Nanobody substitutions against a MIP18 family-like protein

The target is a bacterial protein containing a MIP18 family-like domain, with this sequence: MAWTYCTINEMTTRERVYERLATVMDPELHVDIVSLGLIYRVVIKDGRIEVTMTLTTPGCPLAPVIERLITEALAPLEAKAVKLKLVWEPAWTKEMMSEEARLALGMV

The site spans helices, a strand and nearby loops. The starting nanobody is: QWQLVESGGGLVQAGGSLRLSCTASGRNANFDIRGWYRQTAGNEREWVAYISRGGSTNYADSVKGRFTISRDNAKNTVYLQMNSLKPEDTAVYYCAASKNPGPDPRDENGYISWGQGTPVTVSS

Structure prediction before any mutation:
């Protein structure tokens, strides 16, 4: 959903959300989940945060760990609610990573 | 905290040209994807163009052939050269930045940082 106009508070809060999410490391790859391209969208409305995200492999047994780490990382923002929406479409690909992350992991 | 600053907007006659600039600054302001959006009063924000760190570009159909996006990584600046301007190009233009391409670089909700906008008016 596109907003007609984001308020200054919402734009600042989105940036803070991404800064917090960037502290969450993938337990196996040791690269933050933002650089990996796992965060598809962040939507903020009326103090509520919705994070739409994926994982590199469907059915990953570490999904509950990553979700817990995200919830902990976002807690200092004191949002009215935080919703983590795990999606598998579109499927994650390595092309979704930042160039720095691909280089660090030796992927082409 | 990141900060994106747009400049270069203004009033121009139809058929004219403008070049918009967007400079990013701040801690870790190294963004793989840079984009431009525009918005008229009462309407949704419309995607215009994006450019990757490697220089790959993509444009909305409404601006293809008239607008060119480019980047100068040393200056952390992205440009939008707007030629053959039409009255329907009148809008507030916003730049945006993201660390990675994600699933769709046209999805505004995937962009981390946004400028405050620079108005462009194209008169007949």
């Amino acid at each position: 959903m596109a907003w007609t106009y984001c308020t200054i508070n919402e734009m600042t809060t989105r940036e803070r959300v991404y800064e917090r999410l960037a502290t969450v490391m993938d337990p196996e790859l040791h690269v933050d989940i933002v650089s990996l391209g796992l965060i598809y969208r962040v939507v903020i409305k009326d103090g509520r945060i919705e994070v739409t995200m994926t994982l590199t492999t469907p059915g990953c047994p570490l999904a509950p760990v990553i979700e817990r780490l995200i919830t902990e990382a976002l807690a200092p923002l004191e949002a009215k609610a935080v919703k983590l929406k795990l999606v598998w479409e579109p499927a994650w690909t390595k092309e979704m990573m930042s160039e720095e992350a691909r280089l660090a992991l030796g992927m082409v | 905290q990141w900060q994106l600053v747009e400049s270069g907007g203004g009033l121009v006659q139809a058929g004219g040209s403008l070049r918009l600039s967007c400079t990013a600054s701040g801690r870790n302001a190294n963004f793989d994807i840079r984009g431009w959006y525009r918005q008229t009063a009462g309407n949704e924000r419309e995607w215009v163009a994006y450019i990757s760190r490697g220089g790959s570009t993509n444009y909305a159909d409404s601006v293809k052939g008239r607008f060119t996006i480019s980047r100068d990584n040393a200056k952390n600046t992205v440009y939008l050269q707007m030629n053959s301007l039409k009255p329907e190009d009148t809008a507030v233009y916003y730049c945006a930045a993201s660390k990675n391409p994600g699933p769709d670089p046209r999805d505004e909700n995937g962009y981390i940082s946004w400028g405050q906008g620079t108005p462009v008016t194209v008169s007949s």

On the target, the helices supply R14, E15, Y18, E19, V34, M96 and E99, the strand Y40 to V43, and the loops P90, M97 and S98. Every structure and effect on binding described here is a computational prediction, not a measurement. Each candidate is made from, and compared with, the template, the best nanobody so far.

What happens with D to Q at position 32, where the CDR1 aspartate rests on target S98 and hydrogen bonds to the backbone of E99? The substitution is predicted to be deleterious. The candidate has no reliable pose, but the longer glutamine may fit this spot poorly.

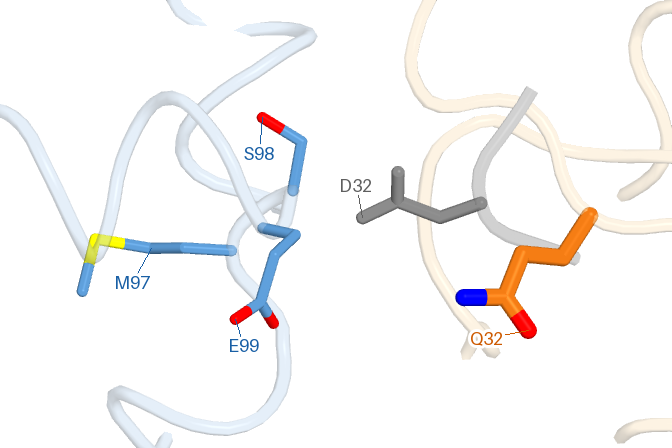
D to Q at position 32, old side chain gray and new orange, with target M97, S98 and E99 in blue. Only one of the repeated predictions is pictured each time, with dashes for its possible hydrogen bonds; the discussion ignores those that don't recur across predictions.

How do K to N at position 99 and D to E at position 107 fare together? In CDR3, K99 grazes target V34 and S98, while D107 forms a salt bridge with target R41. The pair is predicted to be strongly deleterious, and its placement is uncertain. Glutamate keeps the charge but might overshoot R41, though either substitution could be responsible.

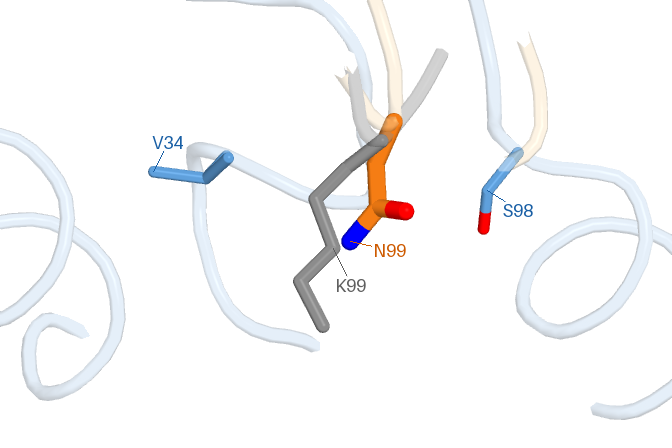
K to N at position 99, overlaid on the template's pose, with target V34 and S98.

What does I to D at position 112 do, given that the isoleucine lies against target Y18? It is predicted to be strongly deleterious. No dependable pose emerges, but a carboxylate is costly to strip of water and probably makes a poor partner for the aromatic ring.

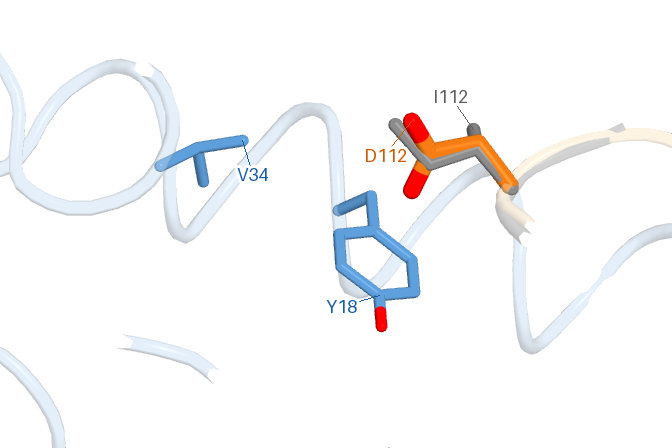
I to D at position 112, overlaid on the template's pose, with target Y18 and V34.

Nanobody P103 sits against target Y40 and P90, so what follows from P to R at position 103? This is predicted to be deleterious. Arginine keeps P90 but loses Y40, and a new contact between nanobody R45 and target M11 does not compensate. Proline's compact ring probably suits these two target rings better.

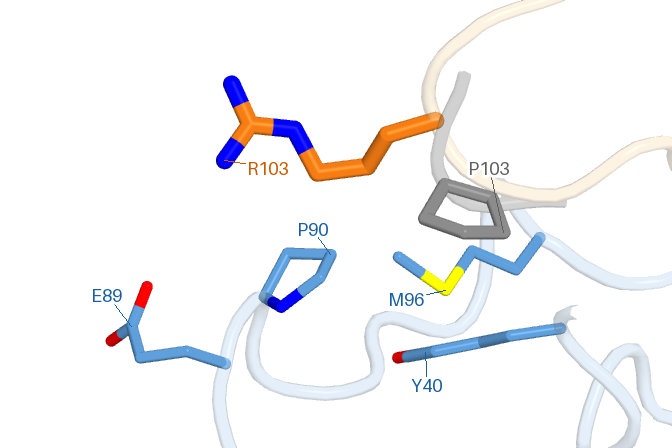
P to R at position 103, with target Y40, E89, P90 and M96.

What about R to H at position 53, N to D at position 100 and N to E at position 109? R53 forms a salt bridge with target E99, and N100 hydrogen bonds to the backbone of target V34. N109 bonds to target R14 and the V42 backbone while touching R41 and V43. The trio is predicted to be strongly deleterious and cannot be placed with confidence. Disrupted polar pairings are plausible, but no single cause is isolated.

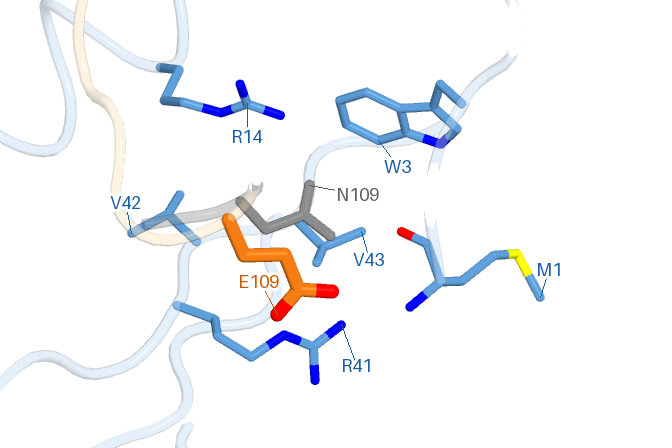
N to E at position 109, overlaid on the template's pose, with target R14 and R41 to V43.

What results from N to Y at position 30, P to F at position 103 and N to A at position 109? N30 has no steady partner, P103 meets target Y40 and P90, and N109 lies between target R14 and the strand. This candidate is predicted to be deleterious. Its pose is unresolved, though losing the proline ring or asparagine's hydrogen bond could contribute.

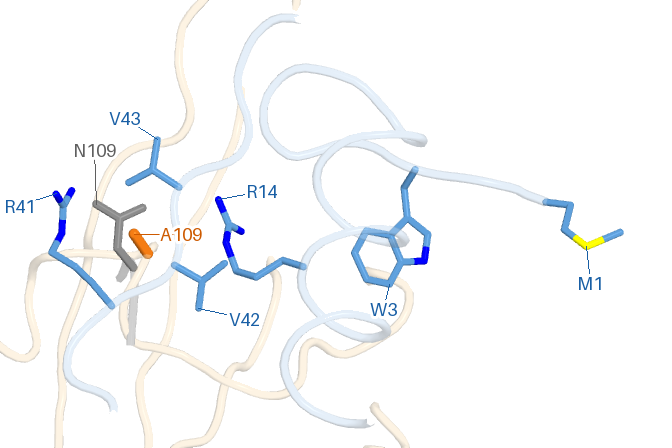
N to A at position 109, with target R14 and R41 to V43.

What if N to Y at position 30 comes with P to R at position 101 and P to M at position 103? N30 is free, P101 skims target E95 to M97, and P103 contacts target Y40 and P90. The combination is predicted to be deleterious. Y30 reaches target E100 and R101 rests on target M96, but R101 also nears target R102, and M103 only brushes target Y40. Repulsion and looser packing may outweigh the gains.

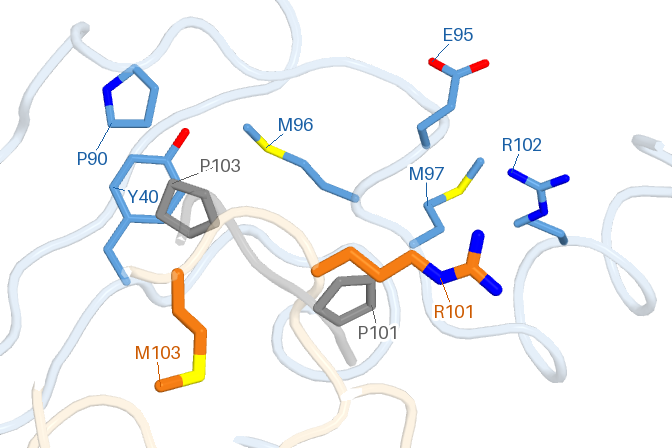
P to R at position 101 and P to M at position 103, with target Y40, P90, M96 and R102.

How do N to Y at position 109 and I to A at position 112 compare? The asparagine bonds to target R14 beside the strand, and the isoleucine touches target Y18. The pair is predicted to be strongly beneficial and becomes the template. Y109 lies against target R14, R41 and V43, keeps the backbone bond to V42 and adds one from its own backbone to Y18. A112 still touches target Y18. The broad ring may fill this surface better, although the substitutions cannot be credited separately.

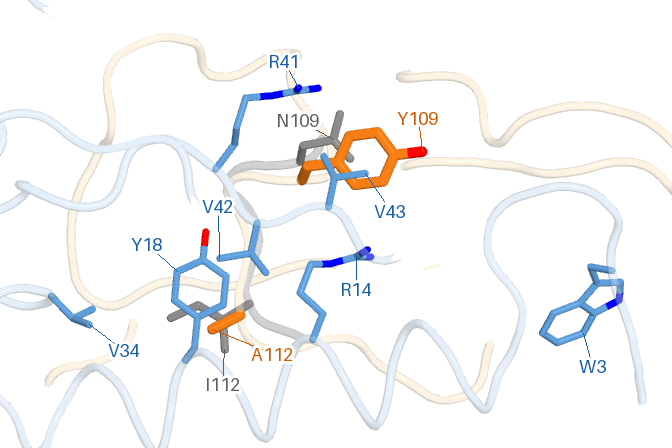
N to Y at position 109 and I to A at position 112, with target R14, Y18 and R41 to V43.

What comes of E to Y at position 108, Y to W at position 109 and A to Y at position 112? E108 grazes target R14, Y109 covers R14 and the strand, and A112 meets target Y18. These are predicted to be strongly deleterious together. Most contacts persist, but W109 lacks the backbone bond to target Y18. Three larger rings may crowd the loop.

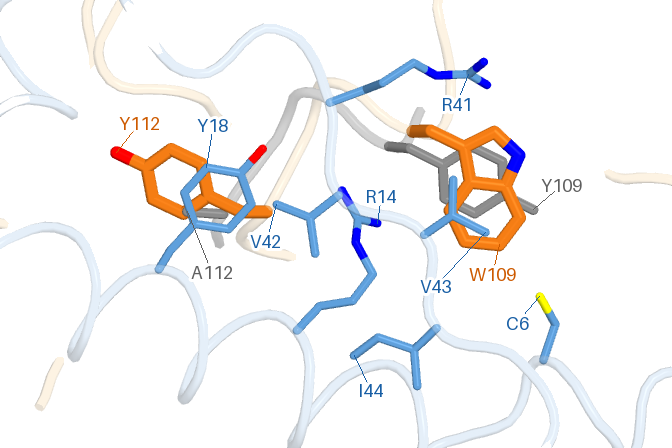
Y to W at position 109 and A to Y at position 112, with target R14, Y18 and R41 to V43.

With nanobody K99 now against target V34, and P103 against target Y40 and P90, what do K to I at position 99 and P to Q at position 103 bring? The result is predicted to be strongly deleterious. I99 retains V34, while Q103 keeps Y40 but loses P90. Either the missing proline or the missing charge could matter.

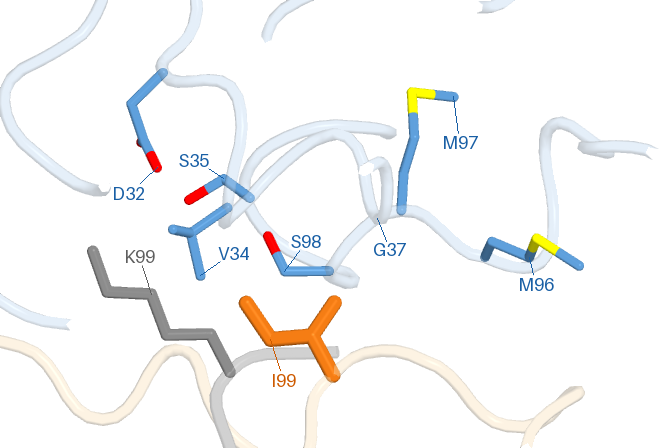
K to I at position 99, with target V34, S35 and M96 to S98.

What is the effect of G to L at position 110 and Y to I at position 111? G110 lightly touches target Y18, Y40 and R41, and Y111 skims target R14 and Y18. The pair is predicted to be strongly deleterious, leaving no trustworthy pose. Glycine may allow a turn or close approach that leucine cannot.

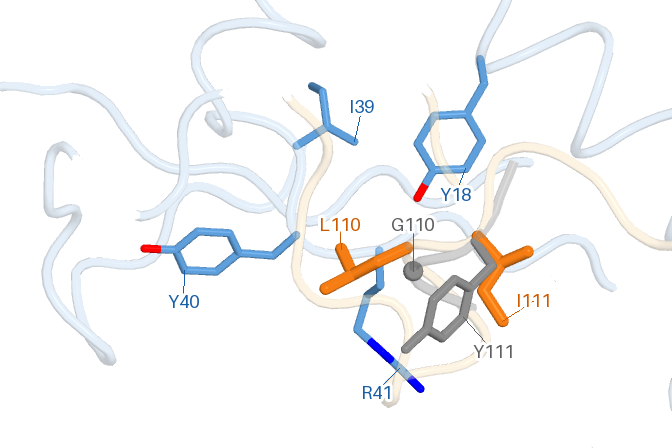
G to L at position 110 and Y to I at position 111, overlaid on the template's pose, with target Y18, Y40 and R41.

What about D to N at position 32 with P to G at position 101? In this template D32 has no steady contact, and P101 rests on target M96. This is predicted to be strongly deleterious. The binding geometry is uncertain, but glycine could loosen CDR3 while removing a nonpolar contact.

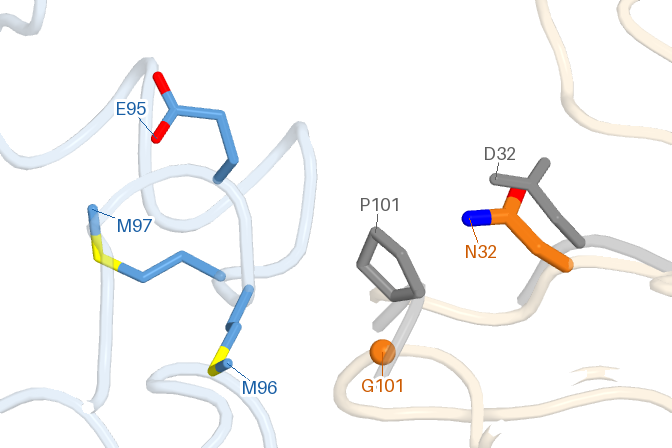
P to G at position 101 and D to N at position 32, overlaid on the template's pose, with target E95 to M97.

How does R to K at position 53 fare, when this CDR2 arginine now touches target E99 without a salt bridge? It is predicted to be beneficial and is carried forward. Lysine forms the bridge, and nanobody D32 again bonds to the E99 backbone despite their like charges. The shorter cation may fit this template better.

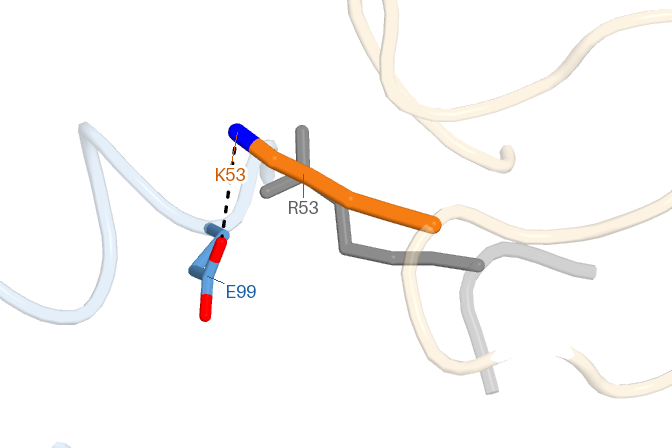
R to K at position 53, with target E99.

What does K to L at position 99 do, where lysine now only brushes target A22 and S98? The substitution is predicted to be strongly deleterious. Leucine settles against target V34, but the pose shifts and nanobody D32 loses its bond to target E99. In this setting, the new contact seems to come at the expense of the wider fit.

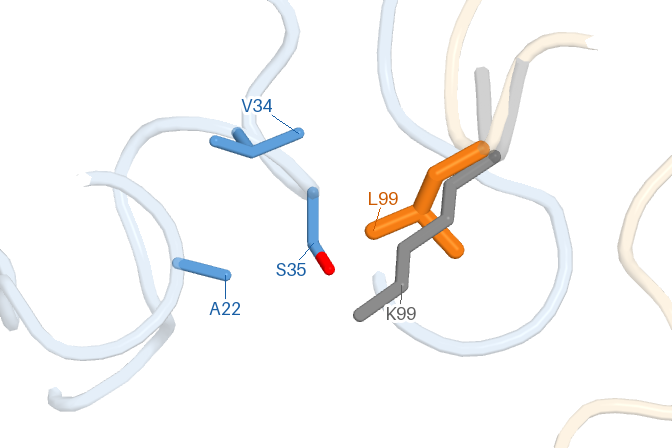
K to L at position 99, with target A22, V34 and S35.

Nanobody S113 grazes target E15, so what follows from S to R at position 113? It is predicted to be deleterious. Arginine gains a salt bridge with target E19, while nanobody D32 loses its bond to target E99. Accommodating the long side chain may disturb the interface elsewhere.

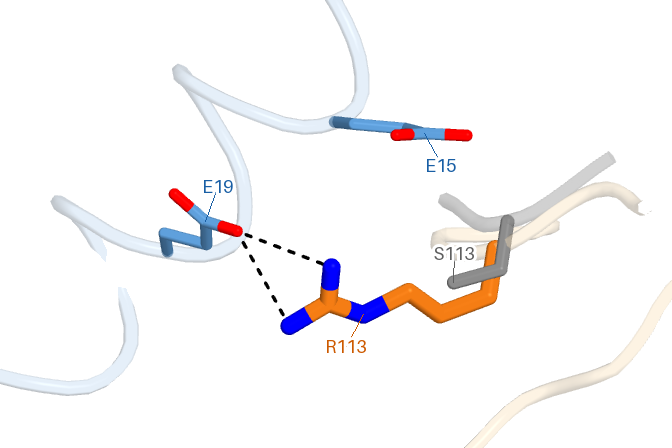
S to R at position 113, with target E15 and E19.

What happens with G to Q at position 102, E to D at position 108 and G to R at position 110? G102 lightly touches target M96, E108 target R14, and G110 target Y18, Y40 and R41. The set is predicted to be strongly deleterious. D108 forms a salt bridge with target R14, and R110 bonds to the target backbone at G37 and M96, but in a different pose. The original fit may need one or both glycines.

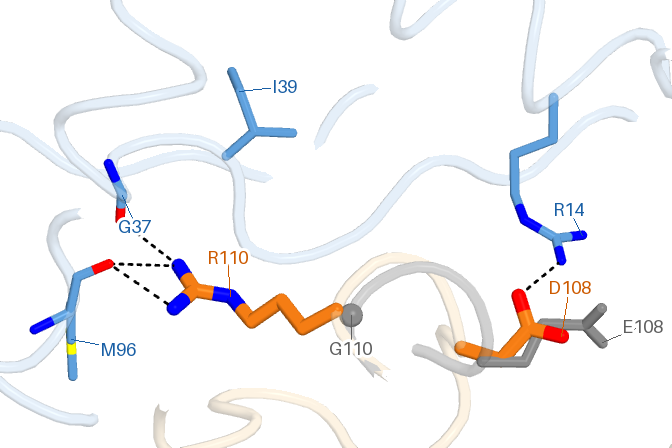
G to R at position 110 and E to D at position 108, the template overlaid on the new pose, with target R14, G37 and M96.

What results from K to R at position 53, S to R at position 98 and K to L at position 99? K53 pairs with target E99, nanobody S98 has no steady partner, and K99 skims target A22 and S98. The trio is predicted to be beneficial and becomes the template. R53 keeps the salt bridge, R98 grazes target Y40, and L99 rests on target V34. Nanobody W2 gains contacts with target Y18 and E19, and G102 a backbone bond with target M96. Since leucine alone is unfavorable, its effect appears to depend on one or both arginines.

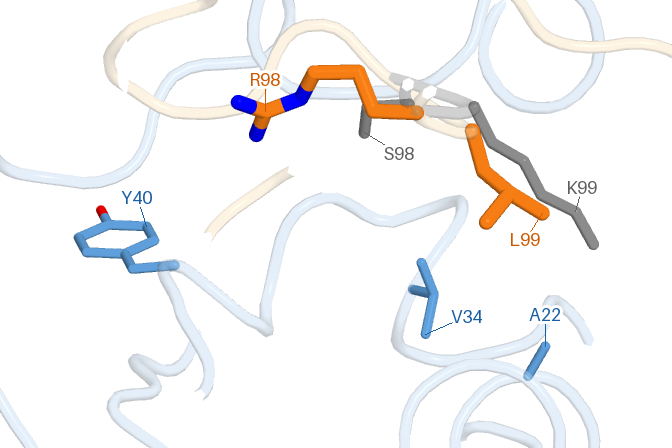
K to L at position 99 and S to R at position 98, with target A22, V34 and Y40.

How do R to H at position 98, Y to S at position 109 and A to F at position 112 fare? R98 brushes target Y40, Y109 covers target R14, R41 and V43, and A112 meets target Y18. The candidate is predicted to be strongly deleterious and has no reliable placement. Serine may leave a gap, while phenylalanine may crowd Y18.

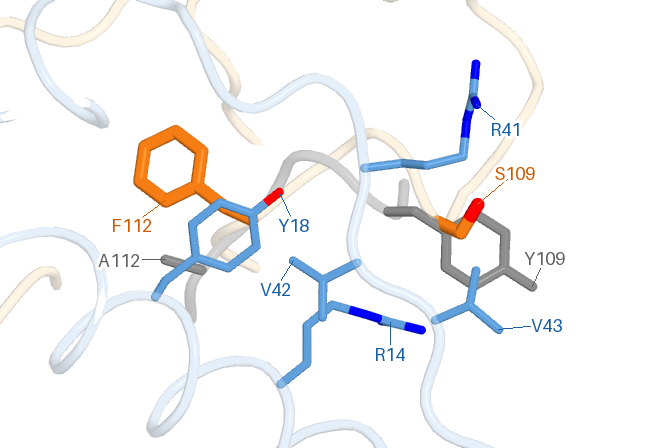
Y to S at position 109 and A to F at position 112, with target R14, Y18 and R41 to V43.

What does P to G at position 103 do, with the proline now against target Y40, P90 and M96? It is predicted to be strongly deleterious. Glycine hardly reaches P90, and nanobody N100 and S113 lose hydrogen bonds to target M96 and E15, respectively. Proline probably supplies both packing and loop stiffness.

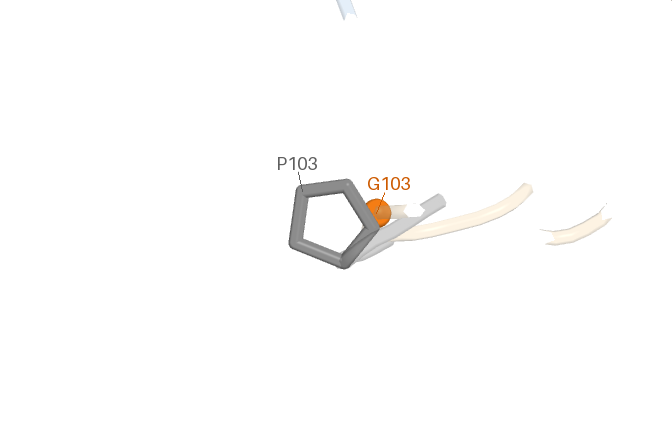
P to G at position 103, with the template overlaid on the new pose.

The best design overall carries R98, L99, Y109 and A112, together predicted to be strongly beneficial relative to the start: QWQLVESGGGLVQAGGSLRLSCTASGRNANFDIRGWYRQTAGNEREWVAYISRGGSTNYADSVKGRFTISRDNAKNTVYLQMNSLKPEDTAVYYCAARLNPGPDPRDEYGYASWGQGTPVTVSS

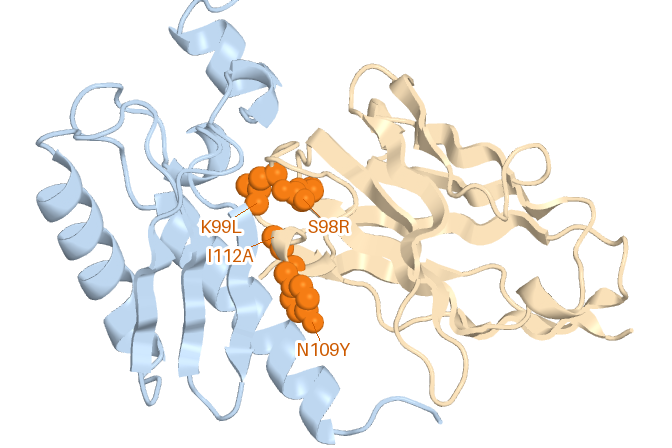
The final complex, target pale blue and nanobody pale orange, with side chains that differ from the start as orange spheres.

The predictions favor an interface carried mainly by CDR3: tyrosine at 109 across target R14, R41 and V43, proline at 103 against target Y40, P90 and M96, and a small nonpolar residue at 112 beside target Y18. Leucine at 99, on target V34, is favored only in the company of arginines at 53 and 98. Around this core, the favored design has a cation at 53 for target E99, aspartate at 107 for target R41, aspartate at 32 and asparagine at 100 for the target backbone, and framework W2 against target E15, Y18 and E19.

The predictions argue against replacing nanobody P103, or placing aspartate at 112, glutamine at 32 or arginine at 113. Less directly, combined substitutions warn against large rings at 112 and bulky replacements for G110. An added salt bridge or nonpolar contact appears worthwhile only when the rest of the modelled interface stays in place.